# Fitting a minibinder to a peroxiredoxin

The surface this binder covers combines a small hydrophobic patch, formed by a proline and a leucine on one helix, with polar and charged surroundings. A second helix offers a lysine and a tyrosine, while nearby loops supply arginines and another tyrosine. It belongs to our target, a thioredoxin-dependent peroxiredoxin from Magnetococcales.

Target sequence: MLEPGQPIPNLSLPDQQDKQHLLPDLLAAKGAVFYFYPRDNTPGCSLEANDFQTLLPQFTALGVAIVGISKDSIPSHQKFCLKYGLTFTLLSDGNGQACQDFGVWQEKKNYGKVSMGIVRTTFIVGAEGVVQRVYRNVRTNGHAQQVLLDLQKQLSLPL

Starting minibinder, 78 residues: QQYSPYSYIYYRILQLRQQLRQQAYEGFASAEAYEGYEYLQLIYAFLRLFPDIDDDEMDAFFEDLEKMDDEELEKAFQ

This is the structural model for those sequences.
């Protein structure tokens, strides 16, 4: 898994409007939040996306972008955005390269069944493209608010 | 016996299905937008019951719920 101090990969992925983005180009003035989620429209993923959307103006005021990543198709992301009114970027990692490079594609146990999947993980990335913080095995309830709070503390500290 | 701890959620999903069938979603851009709004309300209601639940457990509950037809939901609501 990508660790604090490591650079994000130089990958190009399509958003929900089929526009290609190089990951470093998605960084705003103070960086970005890259959050990986298992699948569009599950309860946890829906709650997480809605919470990030609700808080989006406050992230924008900090100069921090929000980027969601899953292996779902571009049409799936487009429908997900329409259903929940999402306006931040969702990237389609169809071949799984971003999930592998960030190290979030792992073995998961669900009721004794083992399968491969995205472990819910959030990365705080600075404007220089370096990981500052990793939230591992995220629980969606309250997560986006906690990320915002942590960023507010980090960015409000005097020089 | 009586009400399960999930009775409110079963009742609300039955109402949502009826409202969608009757196209009773005035004020929303689409049936999908209305469904998204109501689904979030169900998620919040569920989390009031189980604020510390694991996301995979919550997802499994809602997956099972989505597979239930109205007769099964009415029976579970009892």
């Amino acid at each position: 898994m990508l660790e604090p101090g490591q650079p994000i990969p130089n990958l190009s992925l399509p958003d929900q409007q089929d526009k290609q983005h190089l990951l470093p180009d998605l960084l705003a003035a103070k960086g970005a939040v890259f959050y990986f989620y298992p699948r569009d429209n599950t309860p946890g993923c829906s709650l997480e996306a809605n919470d990030f959307q609700t808080l989006l103006p406050q992230f924008t005021a900090l100069g921090v972008a929000i980027v969601g990543i899953s292996k779902d198709s571009i049409p799936s992301h487009q429908k997900f955005c329409l259903k929940y009114g999402l306006t931040f970027t969702l990237l389609s990692d169809g071949n799984g390269q971003a999930c592998q490079d960030f190290g979030v594609w792992q073995e998961k146990k669900n009721y004794g069944k083992v399968s491969m999947g995205i472990v819910r993980t959030t990365f705080i990335v600075g404007a220089e493209g370096v990981v500052q913080r990793v939230y591992r095995n995220v629980r969606t309830n309250g997560h986006a608010q906690q990320v915002l709070l942590d960023l507010q503390k980090q960015l409000s500290l005097p020089l | 016996q009586q009400y399960s701890p999930y009775s409110y959620i079963y009742y609300r999903i039955l109402q949502l299905r009826q409202q969608l069938r009757q196209q009773a979603y005035e004020g929303f851009a689409s049936a999908e937008a209305y469904e998204g709004y109501e689904y979030l309300q169900l998620i919040y209601a569920f989390l009031r019951l189980f604020p510390d639940i694991d996301d995979d457990e919550m997802d499994a509950f809602f997956e099972d719920l989505e597979k239930m037809d109205d007769e099964e939901l009415e029976k579970a609501f009892q």

The binder's helix 2 lies across target P43 and L47, the hydrophobic patch, and reaches target K83 and Y84. Its helix 3 also covers P43, with binder D55 forming a salt bridge to target R120.

Each mutant is built on the best design so far and compared with it. All structures and outcomes here come from computation, not from experiment.

## 1. E32S

Would E32S change how the binder holds the target?

Prediction: Yes, it binds more weakly.

Binder E32, in helix 2, rests against target K83, whereas serine touches target L82. Binder E35 picks up a salt bridge to K83, but the backbone of binder P51 loses its hydrogen bond to target N141. The trade appears not to pay, so E32 stays.

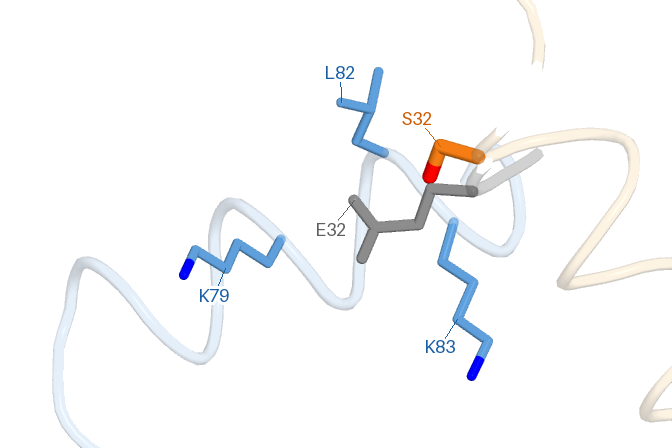
E32S beside target K79, L82 and K83, with the old side chain gray, the new one orange and target residues blue. Throughout, dashed lines are the polar contacts of just the one model drawn; the text follows the consensus of the predictions, so the two can differ.

## 2. G36L

Would you keep the G36L mutant or drop it?

Prediction: Drop it; binding suffers.

Binder G36, in helix 2, only grazes target K83 and Y84. Leucine presses against both, but binder Y39 leaves target P43 and binder P51 loses its bond to target N141. Added bulk here may unseat the rest of the helix.

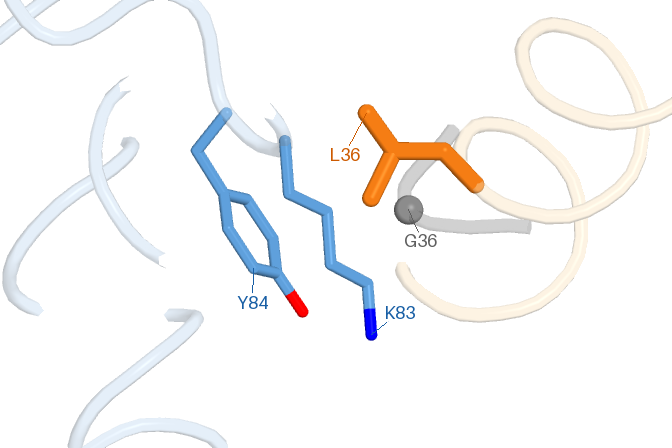
G36L beside target K83 and Y84.

## 3. D56Y

What effect does D56Y have on binding?

Prediction: A favorable one; binding improves.

Binder D56, in helix 3, hardly reaches target K108, N110 and Y111. Tyrosine settles against N110 and Y111, probably because its broad ring spans a gap that aspartate cannot. Binder E57 also gains a hydrogen bond to Y111, and binder L47 meets target L47. D56Y is carried forward.

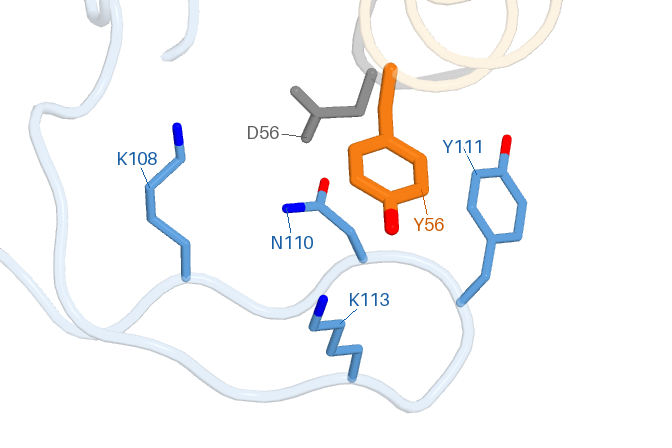
D56Y with target K108, N110, Y111 and K113.

## 4. G36E

Is the G36E mutant expected to bind more strongly?

Prediction: No, it appears to bind far more weakly.

Glutamate reaches target K83 without forming a salt bridge. Binder D59 gains a hydrogen bond to target T42, but binder Y39 again comes off target P43. That echo of the leucine mutant suggests a shortage of room, and glycine stays.

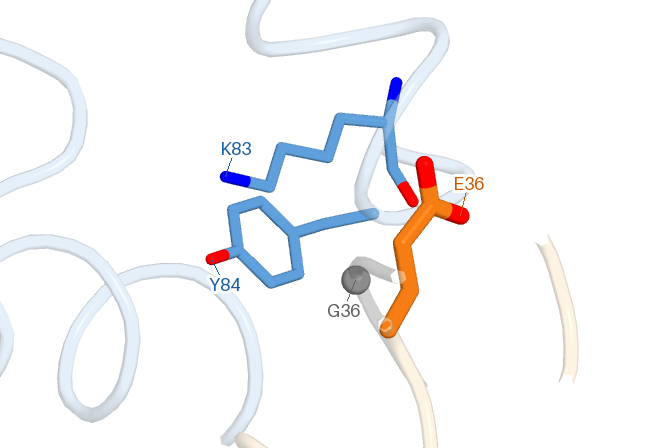
G36E next to target K83 and Y84.

## 5. A33Q+L40I

Would A33Q+L40I make any difference to binding?

Prediction: Yes, the mutant binds more strongly.

Both positions lie in helix 2. Isoleucine keeps leucine's contacts with target N50 and Y84 and adds target S46, although binder L47 slips off target L47. Glutamine only brushes target L82 and K83. Isoleucine's differently branched shape may fit better, but neither substitution is tested alone. Both are carried forward.

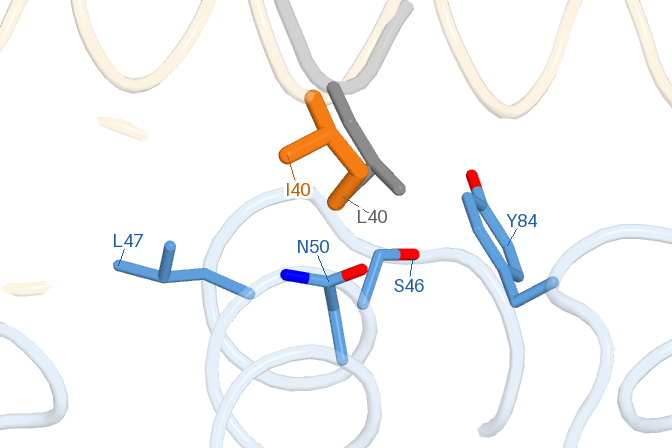
L40I among target S46, L47, N50 and Y84.

## 6. Y39W+D59L

Is Y39W+D59L one to keep or to drop?

Prediction: Drop it; binding suffers badly.

In helix 2, tryptophan gives up tyrosine's contact with target P43 and scarcely reaches target K83 and Y84. In helix 3, leucine touches target T42 and P43 but cannot reproduce aspartate's hydrogen bond to the backbone of target G44. Binder Y44 and D55 also lose hydrogen bonding. Either substitution could be responsible.

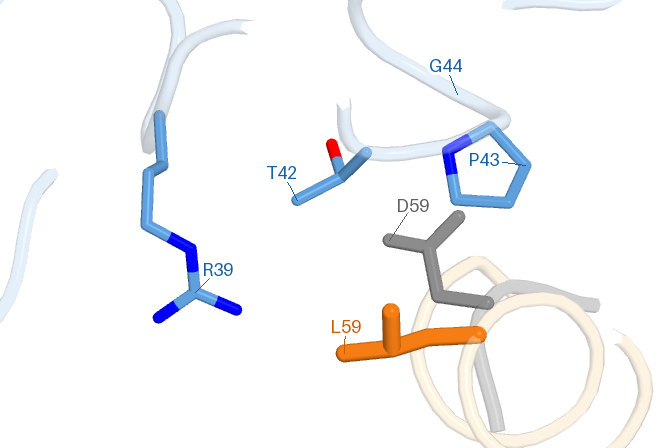
D59L near target R39, T42, P43 and G44.

## 7. E57W+F62L

How does E57W+F62L affect binding?

Prediction: Very unfavorably; binding falls sharply.

In the best design so far, binder E57 hydrogen-bonds to target Y111 and binder F62 covers target P43, both from helix 3. The mutant cannot be placed reliably on the target, so its contacts are unknown. Giving up the carboxylate, the aromatic ring or both may be costly, and the pair is dropped.

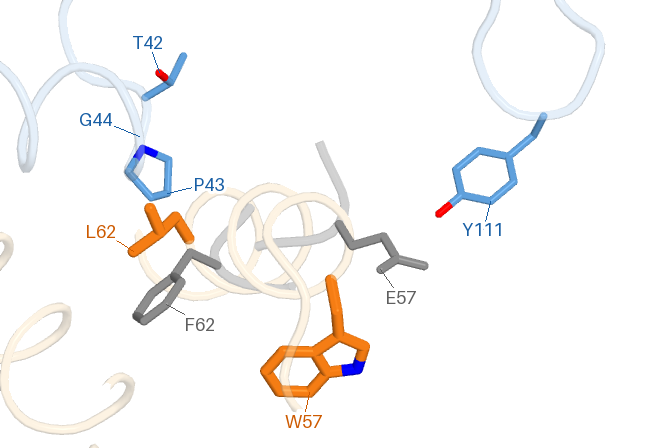
E57W+F62L laid onto the earlier design's pose, with target T42, P43, G44 and Y111.

## 8. E32K+Q33E

Does E32K+Q33E strengthen modelled binding?

Prediction: No, binding appears much weaker.

Like serine earlier, lysine at binder position 32 touches target L82 instead of K83, and binder E35 pairs with K83. Position 33 remains marginal, while binder E63 loses a salt bridge to target R39. Repulsion between the lysines may contribute, and neither substitution is kept.

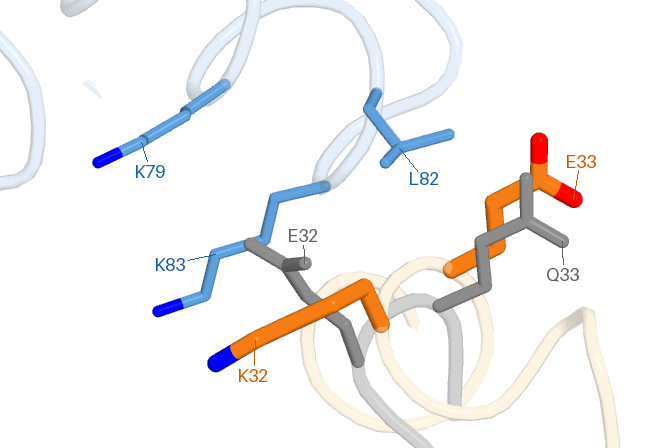
E32K+Q33E beside target K79, L82 and K83.

## 9. M58F

Would the M58F mutant bind any differently?

Prediction: Yes, more weakly.

Binder M58, in helix 3, leans on target P43. Phenylalanine keeps that contact and adds target G44, so the contacts alone do not explain the decline. A rigid ring may fit less comfortably than flexible methionine, which stays.

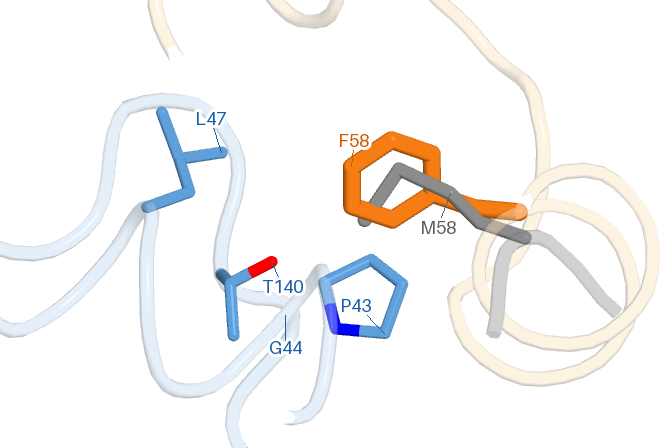
M58F with target P43, G44, L47 and T140.

## 10. I43V+F62R

Should I43V+F62R be kept or dropped?

Prediction: Dropped; binding suffers greatly.

Binder I43, in helix 2, covers target P43 and L47, and binder F62 joins it at P43. Valine shortens the first side chain, while arginine puts a charge on the second. No dependable binding arrangement emerges, plausibly because the hydrophobic center is less well covered.

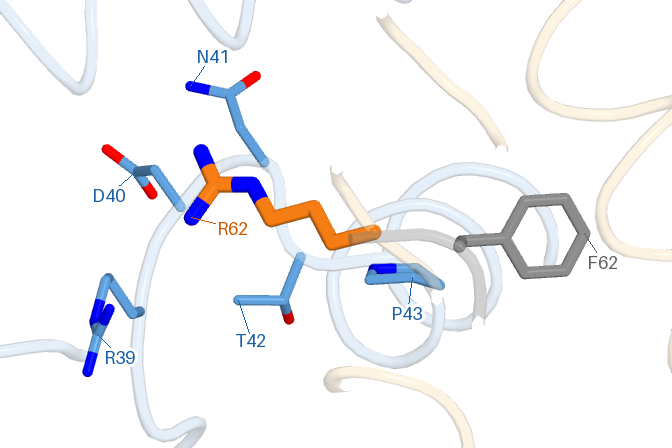
F62R near target R39, D40, N41, T42 and P43.

## 11. Y44R+E57L

What does Y44R+E57L do to binding?

Prediction: The effect is neutral; binding is essentially unaltered.

Binder Y44, in helix 2, lies against target L47 and hydrogen-bonds to target N50 and D51. Arginine replaces all this with a salt bridge to D51. Leucine at 57 still touches target Y111 but loses the hydrogen bond, and binder D54 supplies one instead. Gains and losses seem to cancel, and the best design so far stands.

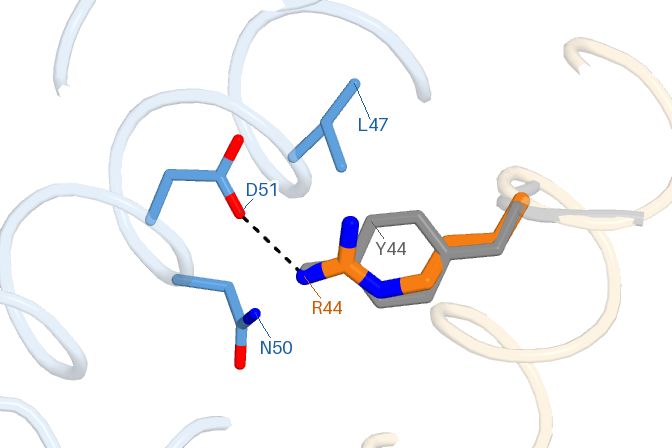
Y44R facing target L47, N50 and D51.

## 12. I40F+P51I

Is I40F+P51I predicted to tighten binding?

Prediction: No, it appears to weaken binding severely.

Binder I40 fits against target S46, N50 and Y84, while P51, in the loop after helix 2, bonds through its backbone to target N141. The mutant's position on the target is uncertain. Phenylalanine may be too large, or losing proline may loosen the loop. Both are discarded.

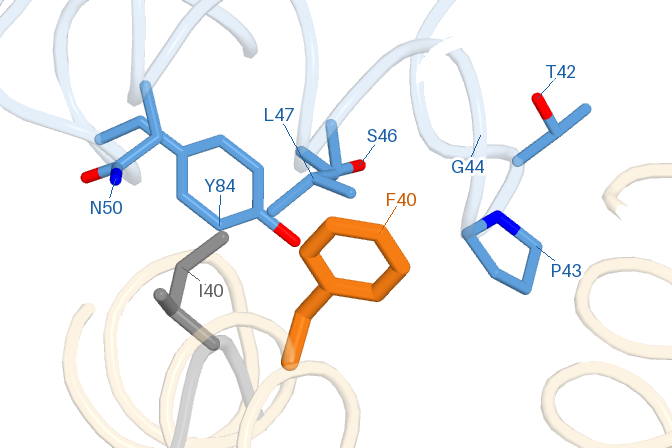
I40F laid onto the earlier design's pose, near target P43, S46, L47, N50 and Y84.

## 13. Y39R+F50N

Would Y39R+F50N alter the binder's grip?

Prediction: Yes, it binds more strongly.

Arginine preserves tyrosine's contact with target P43 and adds hydrogen bonds to target N41, including its backbone, and to S46 and Y84. Its long stem and polar tip seem to suit this mixed surface, despite the like charge of target K83 nearby and binder M58 leaving P43.

Binder loop position 50 makes no lasting contact before or after. Arginine is therefore the likelier contributor, though its effect is not isolated. Both substitutions are carried forward.

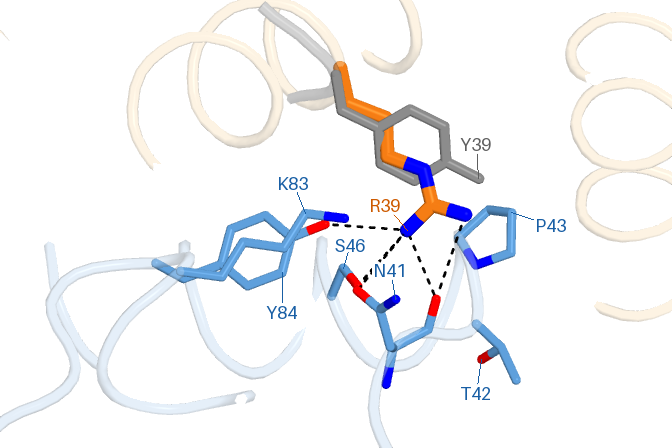
Y39R among target N41, T42, P43, S46, K83 and Y84.

## 14. Q33A+G36F

Would you keep Q33A+G36F or let it go?

Prediction: Let it go; binding suffers heavily.

By now, binder Q33 touches target K83 and hydrogen-bonds to the backbone of target L82. Alanine does neither. Phenylalanine at 36 reaches target N50 and Y84, but the binder shifts and its R39 loses hydrogen bonds to target N41 and Y84. Crowding at 36 would fit the earlier mutants, though losing glutamine may also matter.

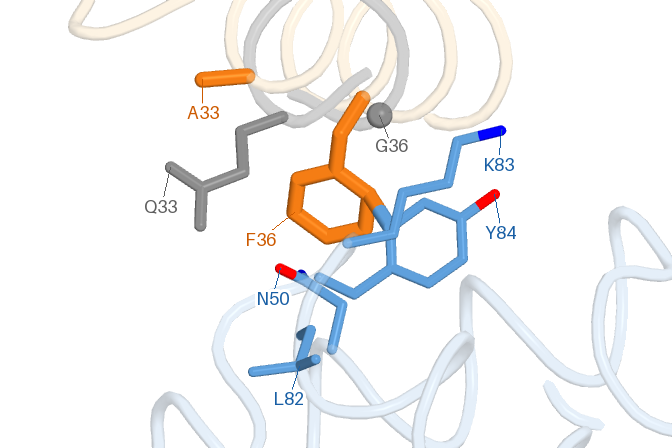
Q33A+G36F with target N50, L82, K83 and Y84.

## 15. D54G+D59E

How would you characterize the effect of D54G+D59E?

Prediction: Unfavorable; binding weakens.

Glutamate at 59 retains aspartate's contacts with target P43 and G44 and adds a salt bridge to target R120. Binder loop position 54 merely skims the target either way. These contacts do not account for the loss, although glycine might make the loop too flexible. Neither substitution is kept.

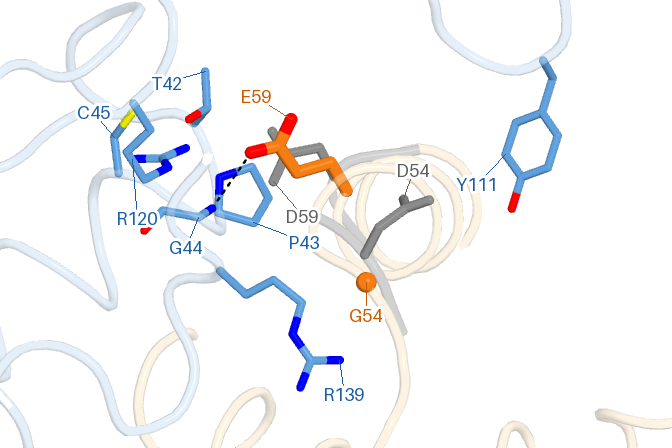
D54G+D59E near target P43, G44, Y111, R120 and R139.

## 16. D54Y

Is stronger binding expected from D54Y?

Prediction: No, it appears far weaker.

Aspartate grazes target Y111, and tyrosine only grazes target R139. Farther away, binder Q33 loses its hold on target L82 and K83, and binder R39 loses a hydrogen bond to target N141. D54 may help shape the loop that positions the helices, and it stays.

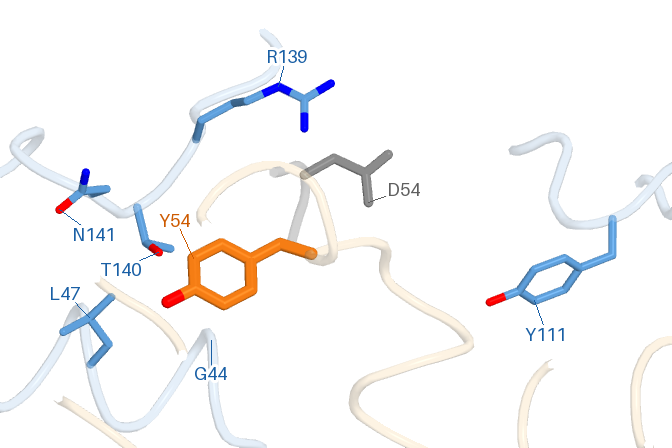
D54Y with target G44, L47, Y111, R139, T140 and N141.

## 17. E32M

Would E32M leave binding any different?

Prediction: Yes, much weaker.

Methionine offers length similar to glutamate's but no negative charge beside target K83, and the mutant finds no reliable placement. Together with the serine and lysine mutants, this suggests that charge matters here, even though binder E32 shows no salt bridge. The substitution is dropped.

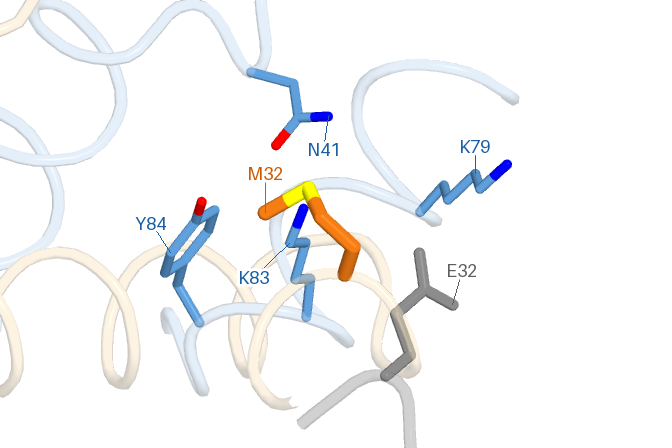
E32M laid onto the earlier design's pose, with target N41, K79, K83 and Y84.

## What this target wants

The best design overall is mutant 13, carrying A33Q+Y39R+L40I+F50N+D56Y. It is predicted to bind far better than the starting design, and its interface is modelled with confidence.

Final sequence: QQYSPYSYIYYRILQLRQQLRQQAYEGFASAEQYEGYERIQLIYAFLRLNPDIDDYEMDAFFEDLEKMDDEELEKAFQ

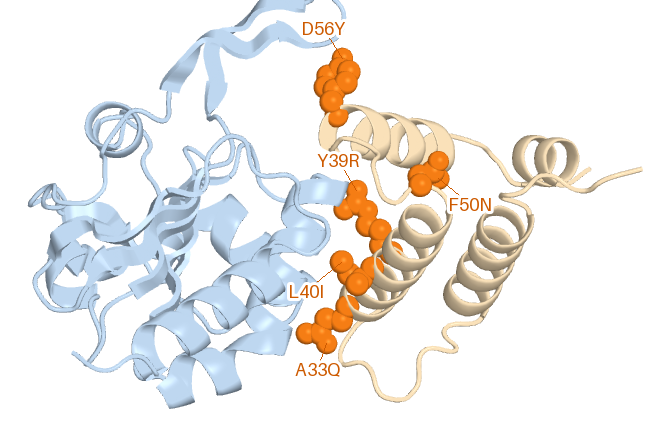
The final complex, with the target pale blue, the binder pale orange and side chains that differ from the start as orange spheres.

The predictions favor a hydrophobic center, with binder I43 and F62 over target P43, and I40 against target S46, N50 and Y84. Paired substitutions that shrink 43, replace the ring at 62 or enlarge 40 all fare poorly.

Around that center, they favor side chains that match the target's polar groups. Binder R39 bonds to target N41, S46 and Y84, binder D55 to target R120 and T140, and binder D59 to the backbone of target G44. At the edges, they favor glutamate at 32 and glutamine at 33 beside target K83, and tyrosine at 56 against target N110 and Y111, the only gain traced to a single substitution. Binder positions 44 and 57 tolerate at least one joint change that keeps target D51 and Y111 engaged.

The predictions argue against adding bulk at binder G36, putting phenylalanine at 58 or replacing D54. G36 and D54 hardly touch the target, yet every mutant that changes either is predicted to bind more weakly. A new contact seems worthwhile only when the rest of the binder can stay seated.